Editing an antibody against the SAM domain of pTKL

Target, the SAM domain of the inactive protein tyrosine kinase pTKL from Plasmodium falciparum: WSLREVIQWLMLCNVPVKWLISFYKNNITGDKLKYININTIRNELGIIAYGHAIKILQLIKNLQVM

Starting antibody Fv: VH: QVQLVESGGGVVQPGRSLRLSCASSGFIDDFDPIHWVRQPPGKGLEWVAFIIPAIRITYYSDSVKGRFTISRDNSKNTVYLQMNSLRAEDTALYYCARDSDESGDTDELAYWGQGTLVTVSS VL: EIVLTQSPSSLSASVQDRVTITCRASQVVDNFLAWFQQKPGKAPKLLIYAASNLQSGVPSRFRGSGSGTDFTLTISSLQPEDFATYYCQQQFTQAGTFGGGTKVDIK

Modelled complex:
């Protein structure tokens, strides 16, 4: 999974624009998605409200089940 | 400080095309989105589209999707709004606005140009 | 699409009055809500970001509050320069929609 593919996936999920930028700036490729947890989202990606952090984790888990 | 100047507005007939420009000056993070926001005369603000210039990601409102296209000039701090198949309801003052460099939280449109007027009239 | 409903659509108030404007979102937007002031012939000016944070250079009489779906802009002591139209905007989704605006007239 390239960085561009992760960004395109986030756009399809209709996430806030700042999430796209944060994922891009932190180089969140498909390999890194496996290790993302609520602390990563809130503390390293920096801007995500608790409800958004849960939404991102759920989207990532759904992707990984495939 | 960041300054934005819109240009390219004018009077055009329905079905015609027009290209607006948004020139940025000052210190600019190319990851900060640039938005187009329009305001019909005597009415409220309507979000039109954005671009994230560094990665050329664009998104459009349903009212303009398929008719409007945002692009950028690599050699200039300039973003363009190509408006095709113009309709009377596209008549508005068009602003470009840029996010603040206070990223990492919620971002807001801190920098605005003065607007450029587009009138679509037969 | 998230719809923002502002109320009232207009009001008249006297200098030094406390003015309250509301913005209600059709879905949860957490704190991804901004308030703007626009004077005739001028571009909008950002007042409040993230629901409650005062933008630099904005007088402390402006206060934002609320979260989720219900938000309020309060002007604690209205001044003559506060005659303007006020808009809320959400950026919870990629389509950053605006409220319909509230016009504040100074008596």
């Amino acid at each position: 999974w390239s960085l561009r593919e992760v960004i395109q996936w986030l756009m399809l999920c209709n996430v806030p624009v700042k999430w796209l930028i944060s994922f891009y700036k932190n180089n969140i490729t498909g390999d890194k998605l496996k290790y993302i947890n609520i602390n990563t989202i809130r503390n390293e990606l920096g801007i995500i409200a608790y409800g958004h952090a849960i939404k991102i984790l759920q989207l990532i888990k759904n992707l990984q089940v495939m | 400080q960041v300054q934005l100047v819109e240009s390219g507005g004018g009077v055009v007939q329905p079905g015609r095309s027009l290209r607006l420009s948004c020139a940025s000056s000052g210190f600019i993070d190319d990851f900060d989105p640039i938005h187009w926001v329009r305001q019909p005369p005597g009415k409220g603000l309507e979000w039109v589209a954005f671009i994230i210039p560094a990665i050329r990601i664009t998104y459009y409102s349903d009212s303009v999707k398929g008719r409007f296209t945002i692009s950028r000039d690599n050699s200039k701090n300039t973003v363009y709004l190509q408006m095709n198949s113009l309709r009377a309801e596209d008549t508005a003052l068009y602003y470009c606005a840029r996010d603040s460099d206070e990223s990492g939280d919620t971002d807001e449109l801190a920098y605005w140009g003065q607007g450029t007027l587009v009138t679509v009239s037969s | 699409e998230i719809v923002l409903t502002q109320s009232p659509s207009s009001l008249s108030a006297s200098v030094q009055d406390r003015v309250t404007i509301t913005c209600r979102a059709s879905q949860v937007v957490d704190n991804f809500l901004a308030w703007f002031q626009q004077k005739p012939g001028k571009a909008p000016k950002l007042l409040i970001y993230a629901a409650s944070n005062l933008q630099s250079g904005v007088p402390s009489r402006f206060r934002g509050s609320g979260s989720g779906t219900d938000f309020t802009l309060t002007i604690s002591s209205l001044q003559p320069e506060d005659f303007a139209t006020y808009y809320c905007q959400q950026q919870f989704t990629q389509a950053g929609t605006f409220g319909g605006g509230t016009k504040v007239d100074i008596k």

The site is largely helical, with a hydrophobic patch (Ile7, Met11, Val17, Leu20, Ile21, Tyr24), basic side chains (Lys18, Lys25, Lys55), and a stretch running from Gly46 to His52. Every structure and binding outcome here comes from computation, and none has been measured.

H: and L: mark the antibody's heavy and light chains, each numbered sequentially; unprefixed residues belong to the target. Each round edits the parent sequence, the best design up to that point, and is judged against it.

1. H:Ile52, in CDR-H2, rests against Val17, Leu20 and Ile21. What does H:p.Ile52Val do?

Prediction: Affinity is expected to stay about the same, and the parent sequence is kept. The shorter valine packs only on Ile21, so the other contacts appear dispensable here.

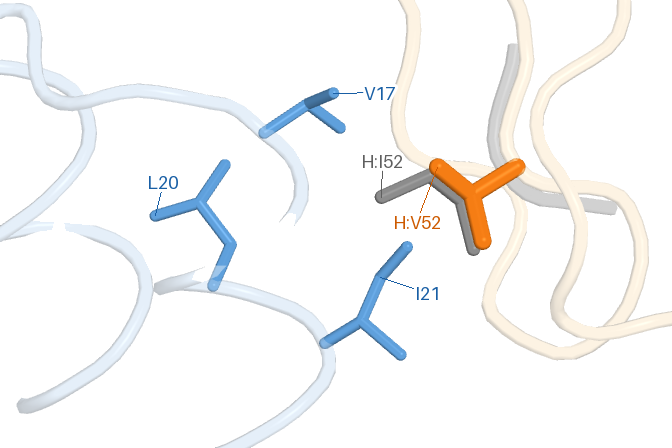
H:p.Ile52Val beside Val17, Leu20 and Ile21, with the old side chain gray, the new one orange and target residues blue. In every panel, a dashed line is a polar contact in that particular model; only those that persist from model to model count as bonds in the text.

2. H:Asp107 grazes Lys18, while L:Phe92 brushes Asn14, Val15 and Pro16. How does H:p.Asp107Gln/L:p.Phe92Ser fare?

Prediction: The pair is expected to enhance affinity, and both edits enter the parent sequence. Glutamine lightly touches Val17 and Lys18, and serine remains as marginal as phenylalanine. These contacts neither explain the gain nor show which edit supplies it.

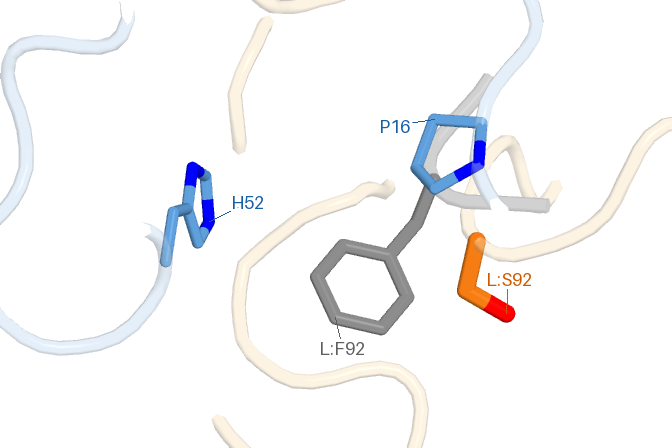
L:p.Phe92Ser near Pro16 and His52.

3. In the CDR1 loops, H:Phe31 covers Ile21, Tyr24 and Lys25, and L:Phe32 meets Pro16, Trp19 and His52. What follows from H:p.Phe31Tyr/L:p.Phe32Met?

Prediction: The variant comes out level and is not adopted. Tyrosine preserves the ring's contacts, while methionine holds Pro16 and His52 but releases Trp19. Similar bulk may be enough at both positions.

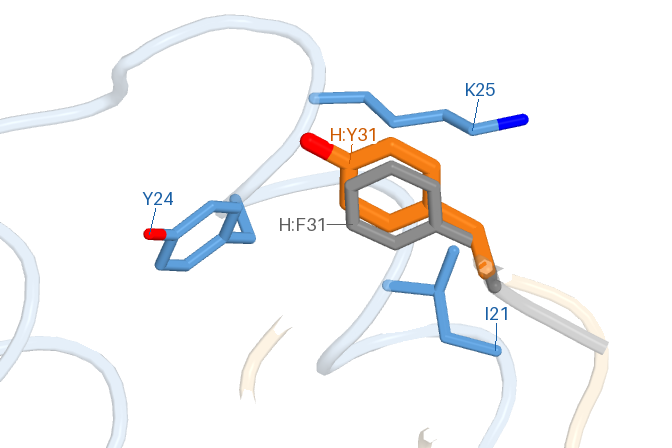
H:p.Phe31Tyr with Ile21, Tyr24 and Lys25.

4. L:Gln94, in CDR-L3, lies against Met11 and hydrogen-bonds to the backbone of Met11 and Val15; its own backbone bonds to Asn14. What is the effect of L:p.Gln94Leu?

Prediction: Leucine comes out ahead in the prediction and is carried forward. It keeps the Asn14 bond and packs against Met11, Asn14, Val17 and Leu20. Covering this greasy surface probably repays the lost side-chain hydrogen bonds.

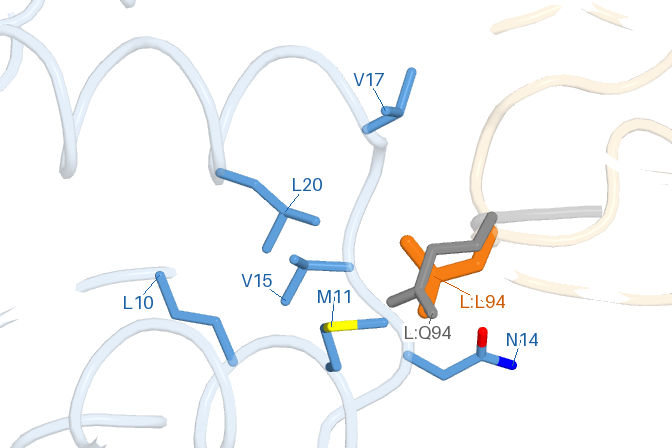
L:p.Gln94Leu among Met11, Asn14, Val15, Val17 and Leu20.

5. H:Ile55 leans on Tyr24, H:Tyr59 leans on Met11, and H:Ser103 skims Lys18. Where does H:p.Ile55Thr/H:p.Tyr59Asn/H:p.Ser103Tyr land?

Prediction: It falls far behind the parent sequence. Threonine still meets Tyr24, but asparagine hardly reaches Met11 and the new tyrosine finds no lasting partner. The H:Asp99 salt bridge to Lys18 also disappears. Weaker hydrophobic packing and a disturbed CDR-H3 could both contribute.

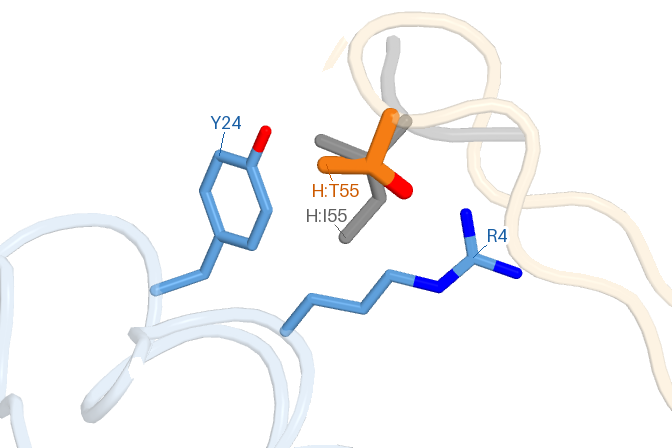
H:p.Ile55Thr near Arg4 and Tyr24.

6. In CDR-H3, H:Ser103 grazes Lys18, H:Thr106 bonds to it through the backbone, and H:Asp105 hydrogen-bonds to Trp19 and His52 while packing on them and Ile47. What about H:p.Ser103Arg/H:p.Asp105Pro/H:p.Thr106Lys?

Prediction: These edits are expected to reduce affinity and are dropped. Lysine keeps the backbone bond, but neither arginine nor proline settles on the target, and L:Asp30 loses its salt bridge to Lys55. Losing the aspartate's bonds and adding positive charge near Lys18 are plausible costs.

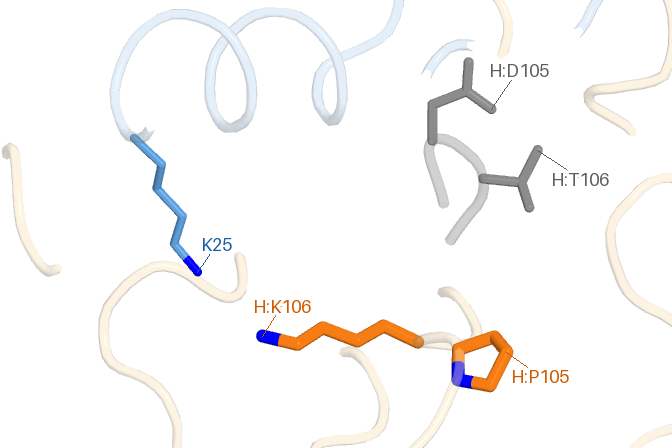
H:p.Asp105Pro/H:p.Thr106Lys with Lys25, the old binder overlaid on the new pose.

7. H:Phe31 sits on Ile21, Tyr24 and Lys25, H:Asp105 engages Trp19, Ile47 and His52, and L:Asp30 pairs with Lys55. How does H:p.Phe31Tyr/H:p.Asp105Ala/L:p.Asp30Gly compare?

Prediction: The parent sequence stays ahead. Tyrosine again keeps the ring's contacts, whereas alanine only brushes Lys18 and glycine has no stable contact. Since the tyrosine appears tolerated in round 3, suspicion falls on removing the aspartates, though their shares cannot be separated.

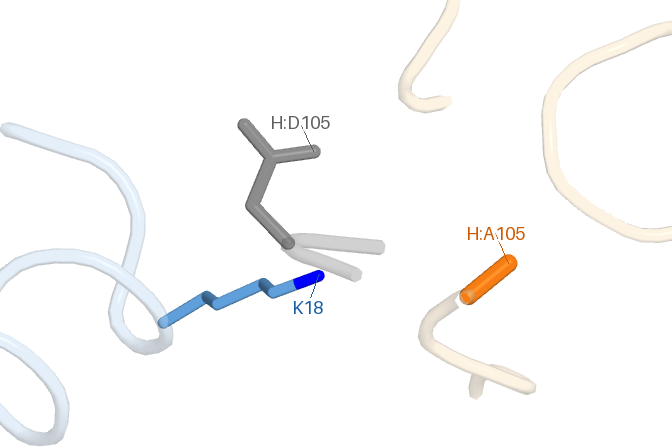
H:p.Asp105Ala near Lys18, the old binder overlaid on the new pose.

8. H:Thr58 just reaches Met11, L:Gln91 just reaches Pro16, and L:Ser92 skims Asn14 through Pro16. What comes of H:p.Thr58Arg/L:p.Gln91Val/L:p.Ser92Ile?

Prediction: Reduced affinity is expected, so the edits are discarded. The replacements make the same faint contacts, which leaves the result largely unexplained. Packing slips elsewhere, including H:Ile52 on Leu20 and H:Asp105 on Trp19, hinting at a shift in the loops.

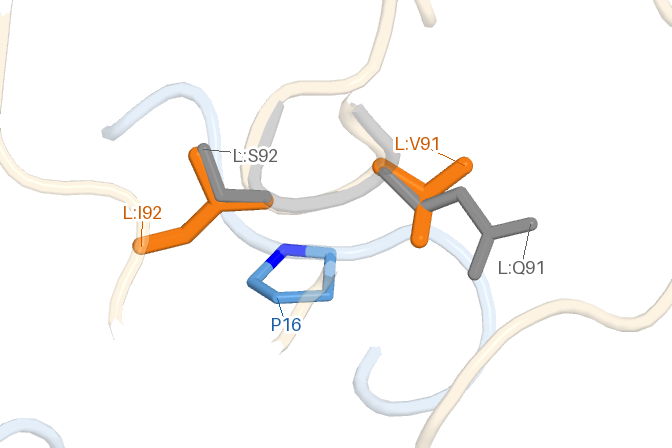
L:p.Gln91Val/L:p.Ser92Ile beside Pro16.

9. H:Pro33, in CDR-H1, packs against Val17 and Ile21, and H:Ser103 lightly touches Lys18. What happens with H:p.Pro33Asn/H:p.Ser103Ala?

Prediction: The variant comes out far behind and is rejected. It cannot be placed reliably on the target, so its contacts are unknown. A polar amide facing hydrophobic side chains is a plausible problem, but the alanine is not cleared.

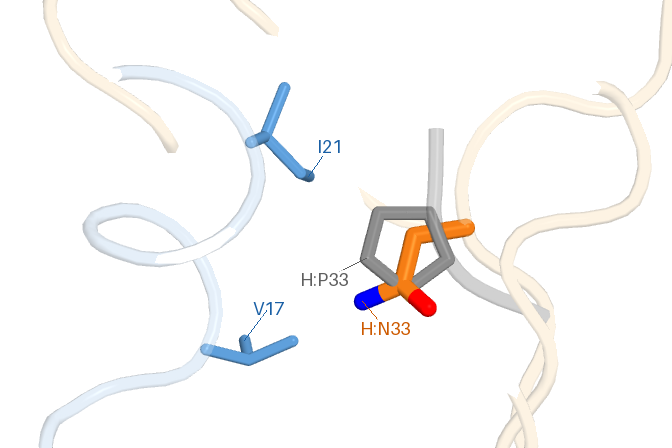
H:p.Pro33Asn with Val17 and Ile21, the variant overlaid on the earlier design's pose.

10. H:Gly104, in CDR-H3, makes only glancing contact with Lys18 and Gly46. What does H:p.Gly104Pro change?

Prediction: Expected affinity is essentially unchanged, and glycine stays. Proline packs on Lys18, Ser22, Gly46 and Ile47 and forms a backbone hydrogen bond to Trp19. Lost packing elsewhere, on Met11, Trp19 and Leu20, may cancel the benefit.

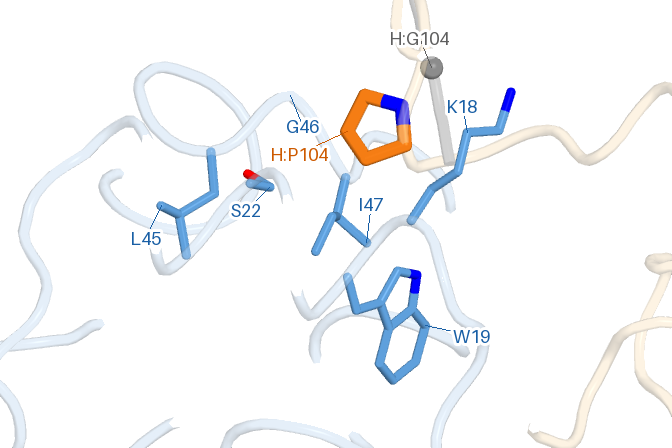
H:p.Gly104Pro with Lys18, Trp19, Ser22, Gly46 and Ile47, the old binder overlaid on the new pose.

11. H:Asp99 and L:Asp30 form salt bridges with Lys18 and Lys55, respectively, and L:Thr93 rests on Asn14. How does H:p.Asp99Tyr/L:p.Asp30Tyr/L:p.Thr93Leu do?

Prediction: Affinity is expected to drop sharply, and nothing is kept. No trustworthy complex emerges. Tyrosine cannot supply the negative charge that complements these lysines, and the added bulk may crowd the interface, but no single edit can be blamed.

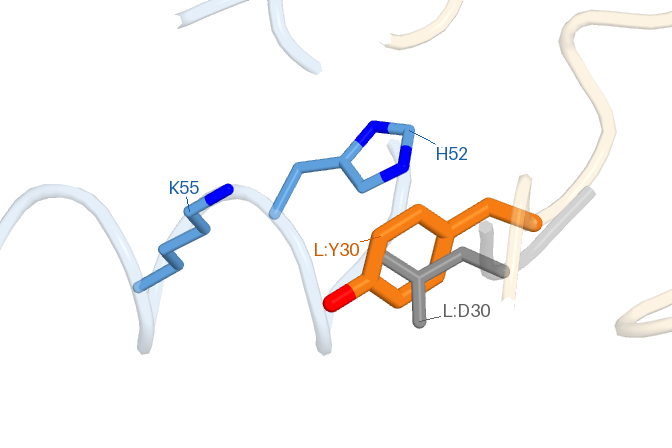
L:p.Asp30Tyr near His52 and Lys55.

12. H:Ile57, in CDR-H2, nestles against Ile7 and Met11, while L:Ser92 grazes Asn14 through Pro16. What results from H:p.Ile57Phe/L:p.Ser92Thr?

Prediction: The pair trails by a wide margin and is set aside. Phenylalanine keeps Met11 but trades Ile7 for Leu20, while H:Ile52 loses Leu20 and H:Tyr59 loses Met11. The ring may displace its neighbors. Threonine's contacts match serine's, although an indirect cost remains possible.

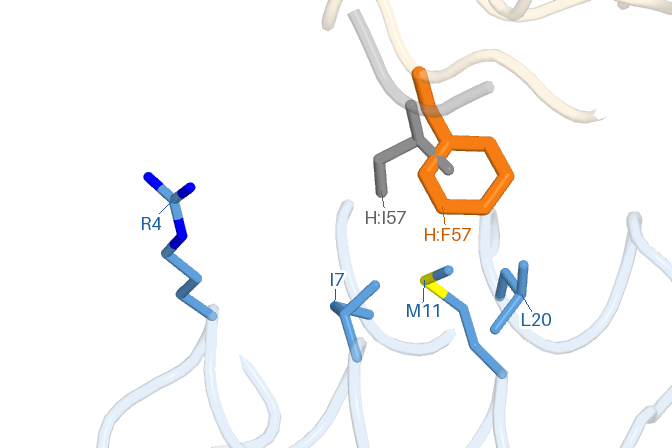
H:p.Ile57Phe among Arg4, Ile7, Met11 and Leu20.

13. L:Leu94 packs on Met11, Asn14, Val17 and Leu20, with a backbone bond to Asn14. How does L:p.Leu94Phe compare?

Prediction: Phenylalanine comes out behind in the prediction, so leucine remains. The ring keeps the backbone bond and packs on Met11, Val15, Val17 and Leu20, but H:Ile52 and H:Tyr59 again lose Leu20 and Met11. This spot seems to suit a smaller, aliphatic side chain.

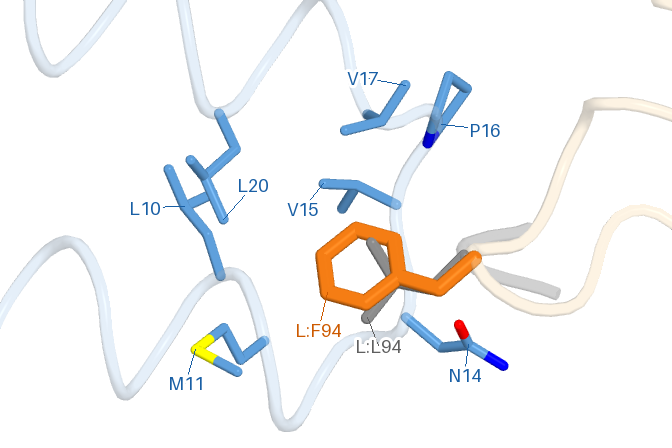
L:p.Leu94Phe with Met11, Asn14, Val15, Val17 and Leu20.

14. H:Phe31 covers Ile21, Tyr24 and Lys25, H:Asp99 pairs with Lys18, and L:Leu94 sits among Met11, Asn14, Val17 and Leu20. What does H:p.Phe31Tyr/H:p.Asp99Tyr/L:p.Leu94Tyr bring?

Prediction: A large loss of affinity is expected, and the parent sequence stands. The binding geometry is too uncertain to read. Rounds 11 and 13 suggest that the missing charge at H:99 and the ring at L:94 are the likelier causes.

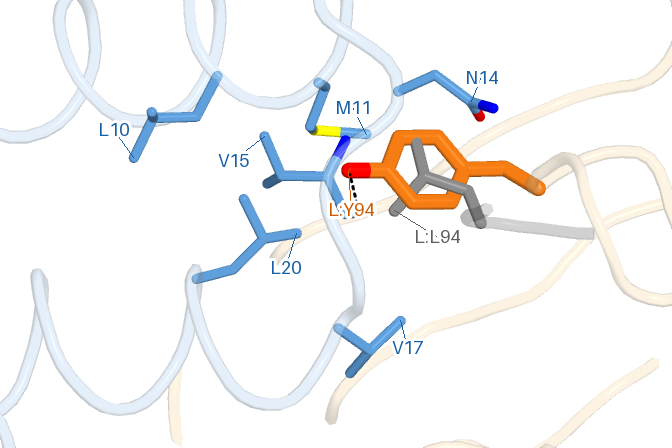
L:p.Leu94Tyr near Met11, Asn14, Val17 and Leu20.

15. H:Pro33 contacts Val17 and Ile21, H:Gly104 brushes Lys18 and Gly46, and L:Asn31 hydrogen-bonds to His52. Where does H:p.Pro33Val/H:p.Gly104Pro/L:p.Asn31Asp stand?

Prediction: It comes out ahead and becomes the parent sequence. Valine holds Val17, aspartate keeps the His52 bond, and proline packs on Ser22, Gly46 and Ile47 with a backbone bond to Trp19. H:Asp101 gains a salt bridge to Lys18, while H:Asp105 leaves Trp19 and bonds to the Ile48 backbone. Proline alone is neutral in round 10, so the gain probably needs one or both accompanying edits.

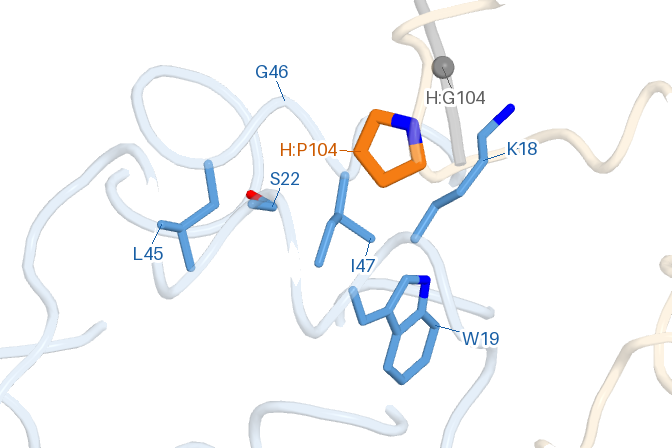
H:p.Gly104Pro beside Lys18, Trp19, Ser22, Gly46 and Ile47.

16. L:Thr93, in CDR-L3, lies against Asn14. What is the effect of L:p.Thr93Ser?

Prediction: The two designs are roughly tied, and threonine is retained. Serine only skims Asn14 and Val15, suggesting that the methyl group's packing contributes little.

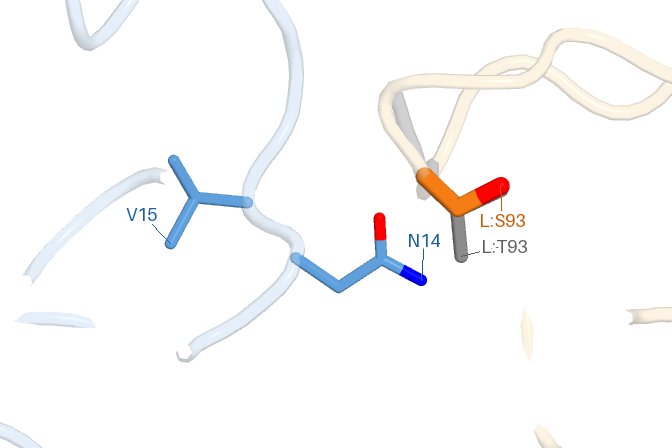
L:p.Thr93Ser beside Asn14 and Val15.

17. H:Phe31 spans Ile21, Tyr24 and Lys25, while H:Asp99 packs and forms a salt bridge with Lys18. How does H:p.Phe31Val/H:p.Asp99Ala fare?

Prediction: The pair is expected to reduce affinity and is not adopted. Valine reaches only Lys25, alanine has no persistent contact, and CDR-H3 loses backbone bonds from H:Asp101 to Lys18 and H:Pro104 to Trp19. Lost aromatic coverage and lost charge could each matter.

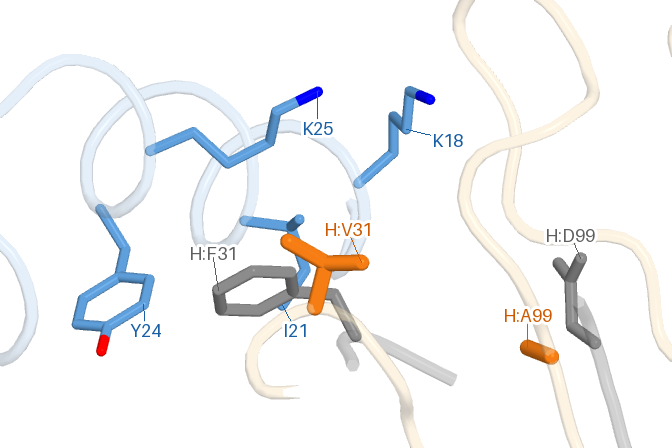
H:p.Phe31Val/H:p.Asp99Ala with Lys18, Ile21, Tyr24 and Lys25.

18. H:Asp101, in CDR-H3, holds Lys18 through a salt bridge and a backbone hydrogen bond. What follows from H:p.Asp101Pro?

Prediction: Proline comes out behind, and aspartate stays. The new residue makes no lasting contact, and H:Ser103 loses its backbone bond to Lys18. H:Ser100 and H:Glu108 engage the lysine instead, apparently without compensating. Both the missing charge and proline's constrained backbone may be responsible.

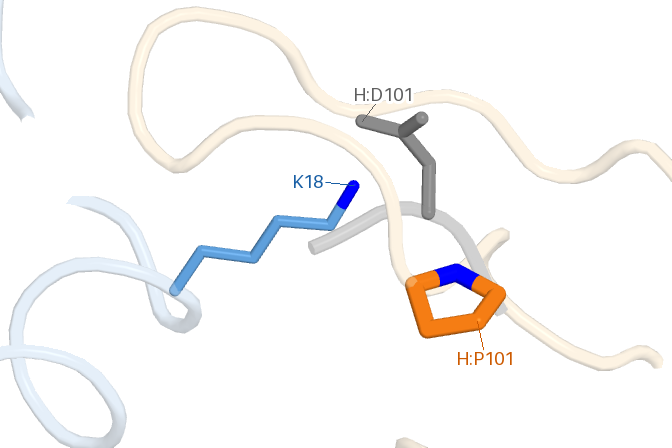
H:p.Asp101Pro near Lys18.

The best design overall is the one from round 15, carrying H:p.Pro33Val/H:p.Gly104Pro/H:p.Asp107Gln/L:p.Asn31Asp/L:p.Phe92Ser/L:p.Gln94Leu. It comes out far ahead of the starting antibody in the prediction, with moderate confidence in the modelled interface.

Final sequence: VH: QVQLVESGGGVVQPGRSLRLSCASSGFIDDFDVIHWVRQPPGKGLEWVAFIIPAIRITYYSDSVKGRFTISRDNSKNTVYLQMNSLRAEDTALYYCARDSDESPDTQELAYWGQGTLVTVSS VL: EIVLTQSPSSLSASVQDRVTITCRASQVVDDFLAWFQQKPGKAPKLLIYAASNLQSGVPSRFRGSGSGTDFTLTISSLQPEDFATYYCQQQSTLAGTFGGGTKVDIK

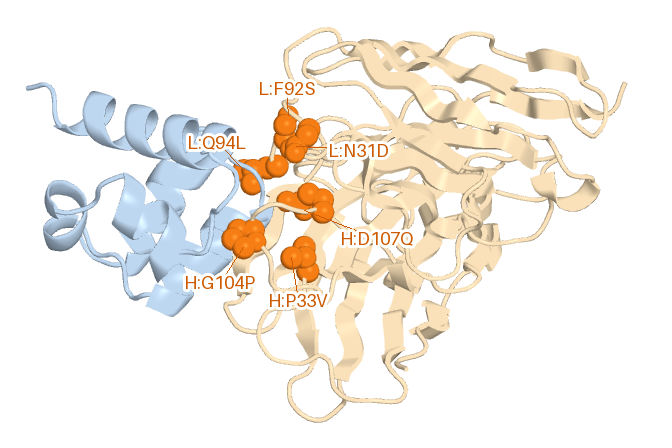
The final complex, with the target pale blue, the binder pale orange and side chains that differ from the start as orange spheres.

What does this target want from a binder? Over Ile7, Met11, Val17 and Leu20, the predictions favor medium-sized hydrophobic side chains. The clearest case is leucine at L:94, which beats both glutamine and phenylalanine. Isoleucine at H:57, valine at H:33 and isoleucine or valine at H:52 fit the same pattern. Alongside them, H:Phe50 covers Val17, H:Ile55 meets Tyr24, and an aromatic ring at H:31 spans Ile21, Tyr24 and Lys25.

Around the polar sites, the predictions favor acidic partners: H:Asp99 and H:Asp101 for Lys18, H:Glu102 for Lys25, L:Asp30 for Lys55, and H:Asp105 and L:Asp31 for His52. CDR-H3 adds backbone bonds to Lys18 and Trp19, with H:Pro104 lying against Ser22, Gly46 and Ile47.

The changes to avoid, on these predictions, are rings at L:94 or H:57, polar replacements on the hydrophobic patch, and removal of the aspartates at H:99, H:101, H:105 or L:30. Only the L:94 and H:101 warnings rest on single edits; the others are inferred from combinations.